The target is a hemerythrin-like domain-containing protein from Bacillaceae.

Target sequence: MKRHEALNPLSHHHHHALVLALDMKRVGTSNEKKTYKQVLRDLINFWEQDGRNHFKDEEDILIPLYMNYAEEVEEEMIKKLLYQHAQFRSILMEIRNDTETKAELMQRLGELLDEHVRLEEREFFPIVEKTVPENYLYQANGQFHRDSYSGY

Starting minibinder sequence: DKIFKFLDRILAQLKLLKFRLKAMEKKGKGSKITKKYLKIIDELIDFIEDLIKFYRFIKKIKR

A model of the two together, with the target as the first chain:
């Protein structure tokens, strides 16, 4: 699906998040390609370099912008998005603060991340594109964090 | 585990309410009361976030 270019920074990050989520779901299974420790390192790097700011951009910029222009807000969708953000932060904190291998919890967090990204790409971003005037989407784009990782 | 899901749900609802009130202010429908509620909501969000950190700390030391 083609995405409005003003949302490209967020959608690019979503692709990266889906790749990570797959690795997380595979830890401790027969399909494991990276060890738990490698995936944990990737998850922490993802969060510290991009993911935290991605969630903040959605919470501080995109959701408020959508709610400002929506004639009738899809409140259950927004609540689910915010709940998933809170769940992700909370579970990540547990995994991060523990030295024990928590393969099942890592798998659950990967499932949550995958579900969250798909909700945004399939439901939230389309309604944002339909609801918010294009000039304000470009203005929001100018405010998004961009240099999450040193590259591209 | 149930306590974290509960706190996460409360946090999401408080943030949603915050965003609704901010949208009212931006549309010129806000008042002195709206600003007072936004301050209270921010304090509640901070409190819930602190509770989550506290329960995570307690859970960590029980291991």
């Amino acid at each position: 699906m083609k995405r409005h270019e003003a949302l490209n920074p967020l959608s690019h990050h979503h692709h990266h998040a889906l790749v990570l989520a797959l690795d997380m779901k595979r830890v401790g299974t027969s399909n494991e390609k990276k060890t738990y420790k490698q995936v944990l390192r990737d998850l922490i790097n993802f969060w510290e370099q991009d993911g935290r700011n991605h969630f903040k951009d959605e919470e501080d910029i995109l959701i408020p912008l959508y709610m400002n222009y929506a004639e009738e807000v899809e409140e259950e969708m927004i609540k689910k998005l915010l709940y998933q953000h809170a769940q992700f932060r909370s579970i990540l904190m547990e995994i991060r603060n523990d030295t024990e291998t928590k393969a099942e919890l890592m798998q659950r967090l990967g499932e949550l991340l995958d579900e969250h990204v798909r909700l945004e790409e399939r439901e939230f971003f389309p309604i944002v594109e339909k609801t918010v005037p294009e000039n304000y989407l470009y203005q929001a784009n100018g405010q998004f964090h961009r240099d999450s990782y040193s590259g591209y | 585990d149930k306590i974290f899901k509960f706190l996460d749900r409360i946090l999401a609802q408080l943030k949603l309410l915050k965003f609704r009130l901010k949208a009212m202010e931006k549309k010129g429908k806000g008042s002195k009361i709206t600003k007072k509620y936004l301050k209270i909501i921010d304090e509640l969000i901070d409190f819930i976030e602190d509770l989550i950190k506290f329960y995570r700390f307690i859970k960590k030391i029980k291991r």

All structures here are computed rather than measured, so every effect on binding is a prediction.

Is the F4H+D8V+R63H candidate predicted to bind the target more strongly than the starting design? No, it appears to bind more weakly. In the starting binder, Asp8 on helix 1 rests against target Tyr83, Ala86 and Gln87, and Phe4 grazes target Ser90. The binder's terminal Arg63 forms salt bridges with target Asp98 and Glu100. The candidate has no reliable bound structure, so the loss cannot be traced to any one mutation. The starting design remains the incumbent, the best so far.

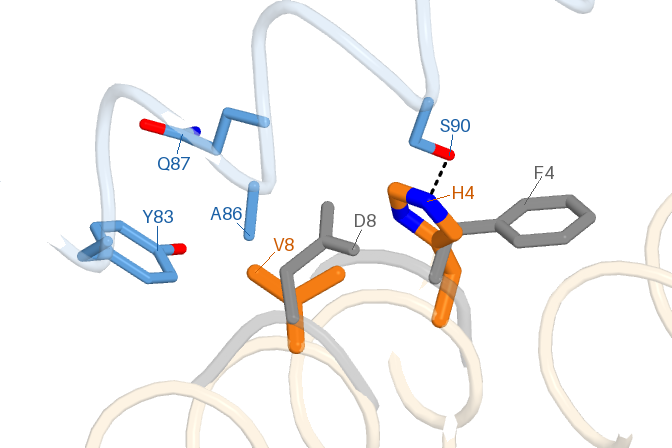
D8V and F4H beside target Tyr83, Ala86, Gln87 and Ser90, with old side chains in gray, new ones in orange and target residues in blue. Each close-up shows one of several predicted models, with close polar atoms joined by dashes; only those that persist from model to model count as bonds in the text.

Is the predicted effect of R9W+R20V+K26T on affinity positive, negative, or null? Strongly negative. Along the incumbent's helix 1, Arg9 touches target Tyr83, Arg20 lies against target Met67 and pairs with Glu75, and Lys26 meets target Asn68. Valine cannot make that salt bridge, which may contribute, but the candidate's placement is uncertain and the mutations cannot be judged separately. All are dropped.

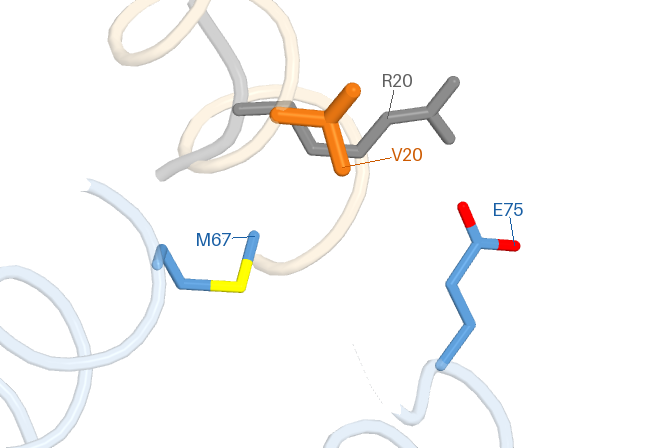
R20V with target Met67 and Glu75.

If R63Q were the only difference from the incumbent, would predicted binding remain the same? Yes, roughly. Binder Arg63 pairs with target Asp98 and Glu100 but also sits near the like charge of target Lys102. Neutral glutamine only brushes target Glu94, Asp98 and Lys102. Losing attraction and repulsion together may leave little net change, and the incumbent stays.

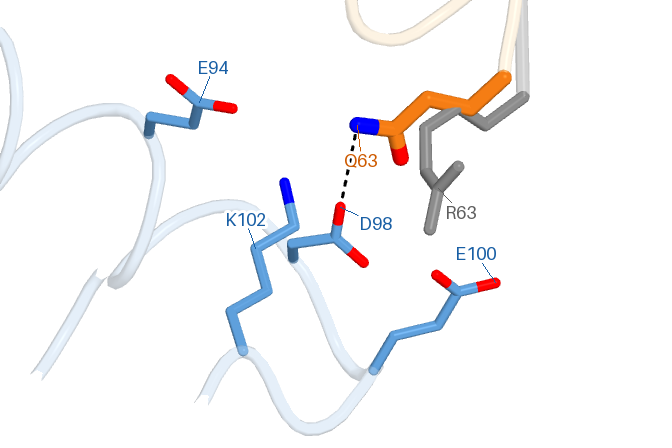
R63Q with target Glu94, Asp98, Glu100 and Lys102.

Does K27R sacrifice binding strength? No, predicted strength is preserved. Lys27 on binder helix 1 leans on target Asn68, whereas arginine hydrogen bonds to the backbone of target Met67, Asn68 and Ala70. Such bonds may do little more than replace bonds to water. With no clear gain, Lys27 stays.

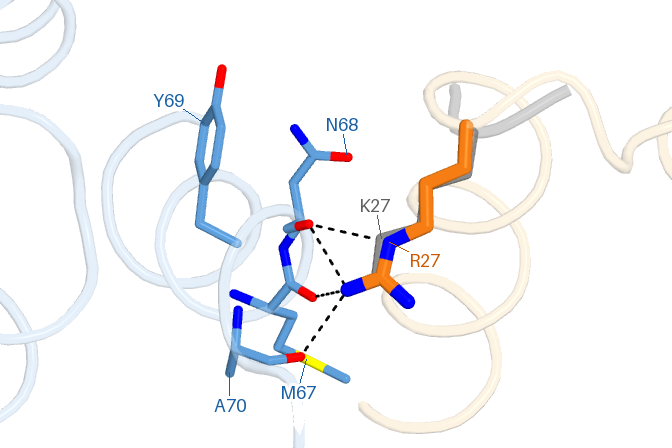
K27R with target Met67, Asn68, Tyr69 and Ala70.

Is the F19M+K53Y+R56K candidate predicted to bind more strongly? No, its binding looks weaker. The incumbent's Phe19 covers target Glu59, Ile63, Pro64, Met67 and Leu82. On binder helix 2, Lys53 touches target Met93, while Arg56 lies along target Ser90, Met93 and Glu94, hydrogen bonding to the serine and pairing with the glutamate. The mutations disturb both helices at once, and without a dependable model of the complex the cause stays open. The candidate is set aside.

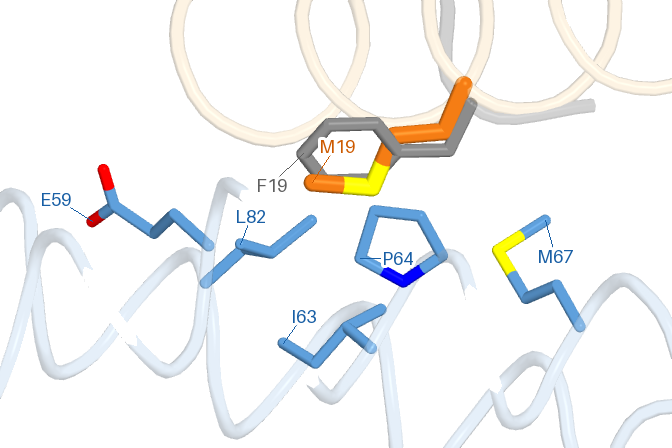
F19M with target Glu59, Ile63, Pro64, Met67 and Leu82.

Is the expected effect of L16F on affinity positive, negative, or null? Positive. Leu16 on binder helix 1 sits against target Met67, Ile78 and Lys79. Phenylalanine keeps these contacts and reaches target Glu75, while binder Arg20 comes away from Met67. The larger ring probably fills more of a surface formed by hydrophobic residues and the carbon stems of charged ones. This candidate becomes the incumbent.

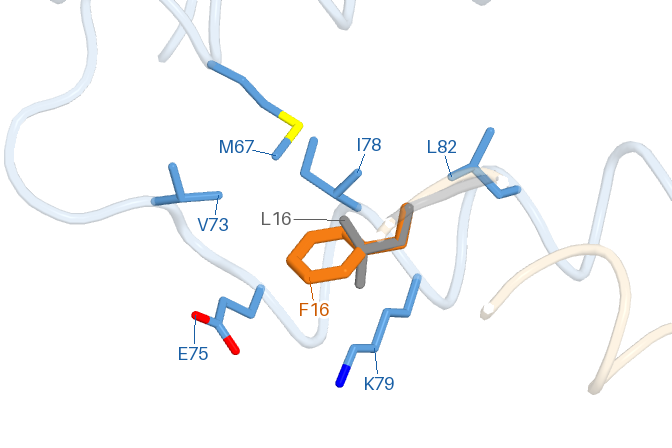
L16F with target Met67, Val73, Glu75, Ile78, Lys79 and Leu82.

With Q13R as the only change, would modeled binding remain the same? Yes, it would stay about level. Gln13 on binder helix 1 touches target Lys79, and arginine keeps the contact while bringing a like charge close. Elsewhere, a hydrogen bond to target Ser90 passes from binder Arg56 to Asp8, binder Lys27 leaves target Asn68, and binder Lys5 nears target Arg108. These shifts either cancel or matter little, and Gln13 is retained.

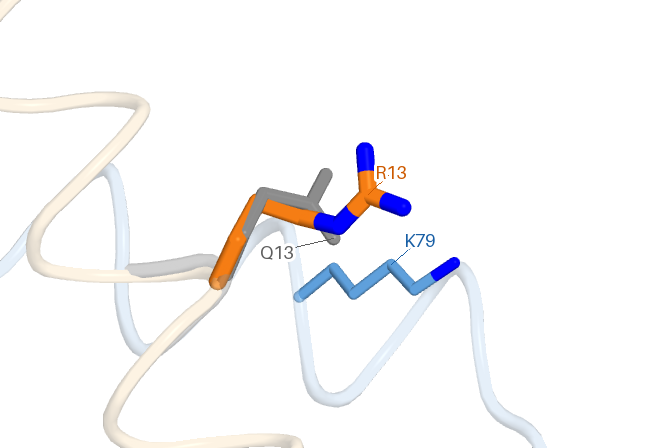
Q13R with target Lys79.

Does K5Y sacrifice binding strength? Yes, the predicted loss is large. Lys5, near the start of binder helix 1, hardly reaches target Tyr83, so there is little direct contact to lose. The tyrosine candidate nevertheless cannot be placed on the target with confidence. A bulky ring may be hard to accommodate here, but the contacts do not explain the result. The mutation is discarded.

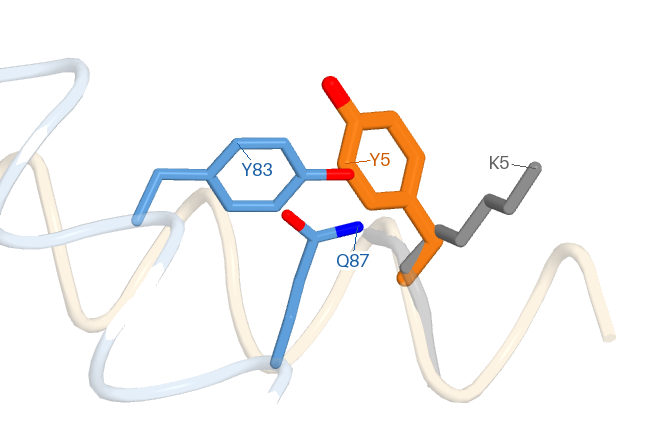
K5Y laid onto the incumbent's pose, with target Tyr83 and Gln87.

Is the K26L candidate predicted to bind more strongly? No, it appears to bind more weakly. Lysine and leucine at this helix 1 position both rest on target Asn68, so the added hydrophobicity finds no new partner. Binder Asp1 also moves near the like charge of target Glu94. Lysine may suit this polar spot better, though the contacts give no firm explanation. Lys26 stays.

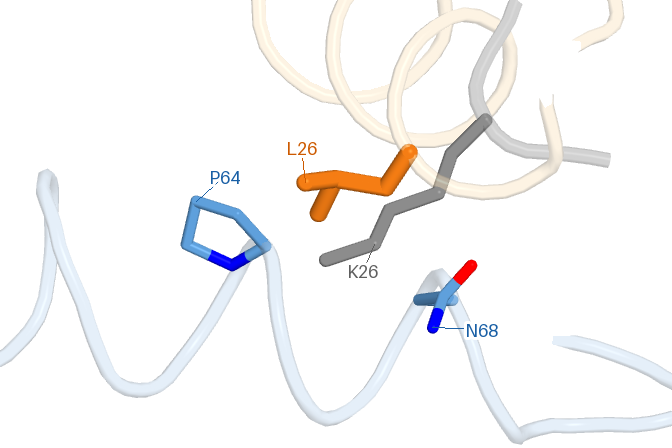
K26L with target Pro64 and Asn68.

Is the predicted effect of A12V positive, negative, or null? Null. Ala12 on binder helix 1 fits against target Leu82 and Tyr83. Valine adds target Lys79, binder Gln13 gains a hydrogen bond to that lysine, and binder Asp8 replaces Arg56 in bonding to target Ser90. There seems to be room for a slightly larger side chain but no reward for it, so alanine is kept.

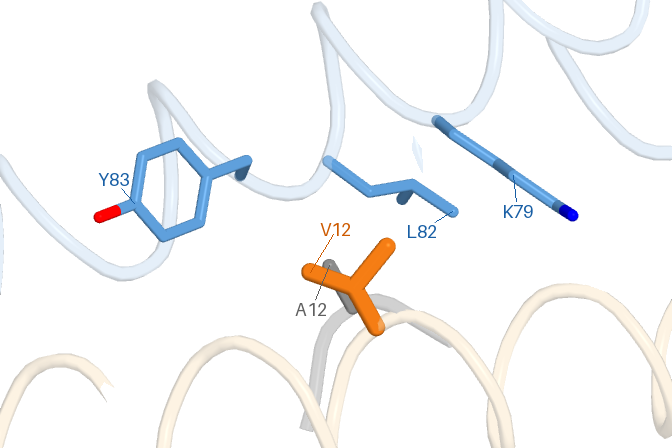
A12V with target Lys79, Leu82 and Tyr83.

If K15Y were the sole difference from the incumbent, would predicted binding hold steady? No, it would decrease. Lys15 on binder helix 1 forms a salt bridge with target Glu59, although target Arg89 is close by. Tyrosine gives up both charge interactions and settles against target Leu82. That packing apparently does not repay the lost bridge, or the ring fits poorly. The incumbent is unchanged.

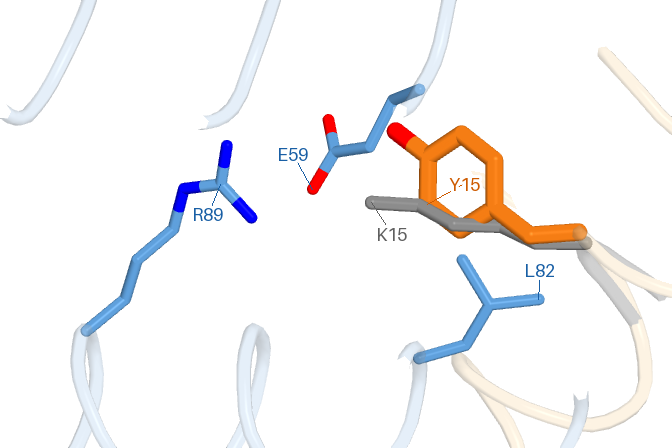
K15Y with target Glu59, Leu82 and Arg89.

Does F19I sacrifice binding strength? No, predicted strength improves. Isoleucine on binder helix 1 keeps phenylalanine's contacts with target Ile63, Pro64 and Met67, but lets go of Glu59 and Leu82. Binder Lys26 and Lys27 also leave target Asn68, and binder Asp1 approaches target Glu94. The gain therefore comes with a smaller footprint, perhaps because a compact, branched side chain seats better on this hydrophobic patch. F19I joins L16F in the incumbent.

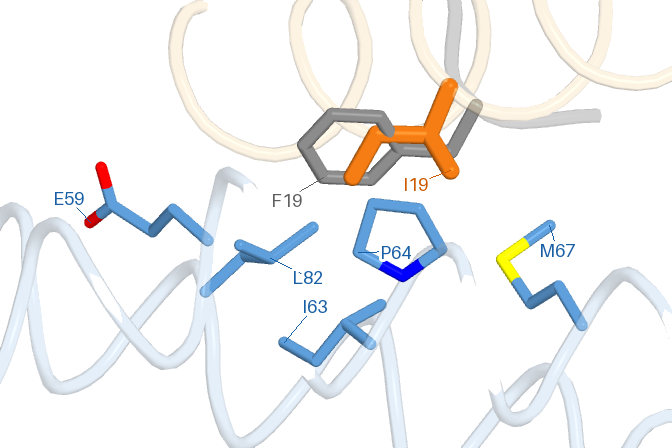
F19I with target Glu59, Ile63, Pro64, Met67 and Leu82.

Is the R56I candidate predicted to bind more strongly? Yes, much more strongly. Isoleucine on binder helix 2 gives up arginine's hydrogen bonds to target Ser90 and its salt bridge with Glu94, and simply packs against Met93 and Glu94. Binder Phe4 now lies against Ser90 and Glu94, binder Asp8 bonds to Ser90, and binder Asp1 moves away from Glu94. Binder Lys59 and Lys60 loosen their packing on target Glu94 and Asn97, respectively. A plausible reading is that the shorter, nonpolar side chain suits the methionine and lets helix 1 settle closer. R56I is carried forward.

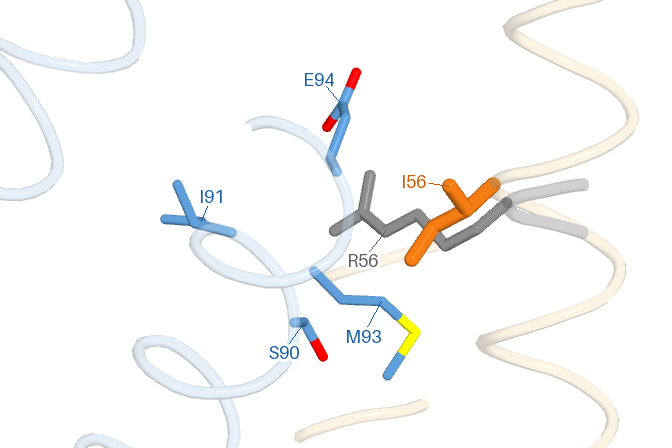
R56I with target Ser90, Ile91, Met93 and Glu94.

Is the computed effect of K5D on affinity positive, negative, or null? Null. Where binder Lys5 only skims target Tyr83, aspartate hydrogen bonds to it, while binder Phe16 loses a contact with target Leu82. Since reversing the charge is tolerated, the earlier loss with tyrosine probably does not reflect a need for positive charge. The incumbent keeps Lys5.

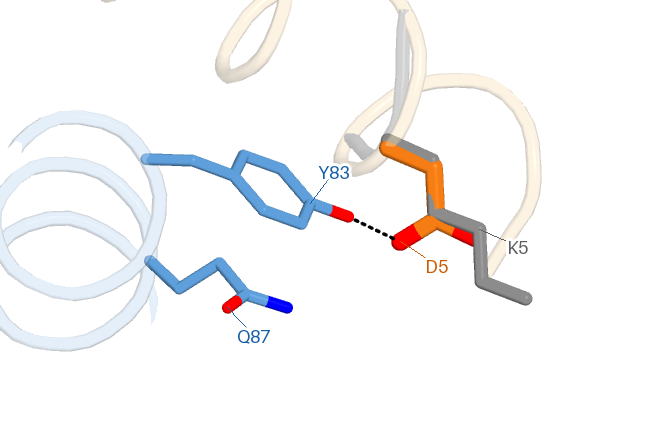
K5D with target Tyr83 and Gln87.

If A23I+K60I+R63Q were all that differed from the incumbent, would predicted binding remain the same? No, it would increase. Ala23 on binder helix 1 has no lasting contact, whereas isoleucine reaches target Met67 and Asn68. On helix 2, Ile60 trades lysine's hydrogen bond to the backbone of target Asn97 for packing on Asn97 and Asp98. Binder Gln63 replaces arginine's charge interactions with hydrogen bonds to target Asp98 and Lys102 and a contact with Glu100.

Meanwhile, binder Lys27 bonds to the backbone of target Asn68, and binder Phe4 and Phe16 slip off target Glu94 and Leu82, respectively. R63Q alone made little difference in the starting design, which suggests that the added isoleucine packing helps, but neither isoleucine is tested by itself. All three mutations enter the incumbent.

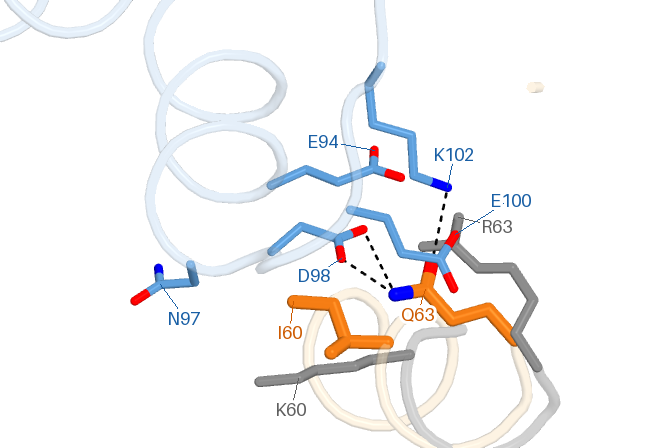
R63Q and K60I with target Glu94, Asn97, Asp98, Glu100 and Lys102.

Does K53V sacrifice binding strength? No, strength is expected to be preserved. Lysine and valine at this helix 2 position both touch target Met93. The lysine's carbon chain probably already supplies the nonpolar contact that valine offers, so Lys53 stays.

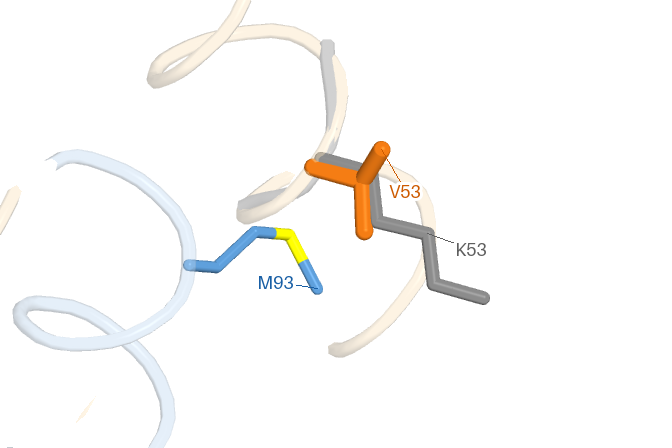
K53V with target Met93.

The best design overall carries L16F+F19I+A23I+R56I+K60I+R63Q. It has a confidently modeled interface and is predicted to bind far more strongly than the starting design.

Final sequence: DKIFKFLDRILAQLKFLKIRLKIMEKKGKGSKITKKYLKIIDELIDFIEDLIKFYIFIKIIKQ

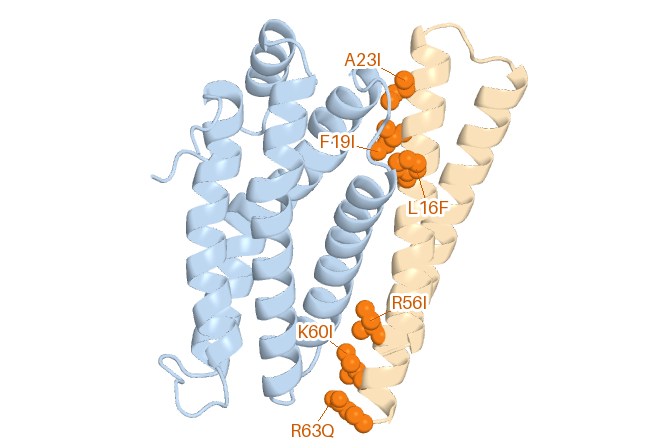
The whole final complex, with the target in pale blue, the binder in pale orange and side chains that differ from the start as orange spheres.

Against this target, the predictions favor well-fitted nonpolar side chains in two regions. Around target Met67, they favor an aromatic ring at binder position 16, extending to Ile78 and Lys79, and a compact isoleucine at 19, against Pro64. At target Met93 and Glu94, they strongly favor isoleucine over arginine at binder position 56, despite the polar bonds given up. Binder Ile23, Ile60 and Gln63 extend the interface and are favored as a set.

Between these regions, binder Asp8, Arg9 and a small residue at 12 rest on target Tyr83. Binder Arg20 and Lys59 retain salt bridges to target Glu75 and Glu94, respectively, though neither is tested alone. The substitutions tried at binder positions 13, 27 and 53 make little predicted difference.

The predictions argue against tyrosine at binder positions 5 and 15 and leucine at 26. Polar side chains fare better there, including Lys15, although its bridge to target Glu59 is absent from the final model. Hydrophobic bulk is favored only where it fits, and an extra hydrogen bond or a wider footprint does not by itself improve predicted binding.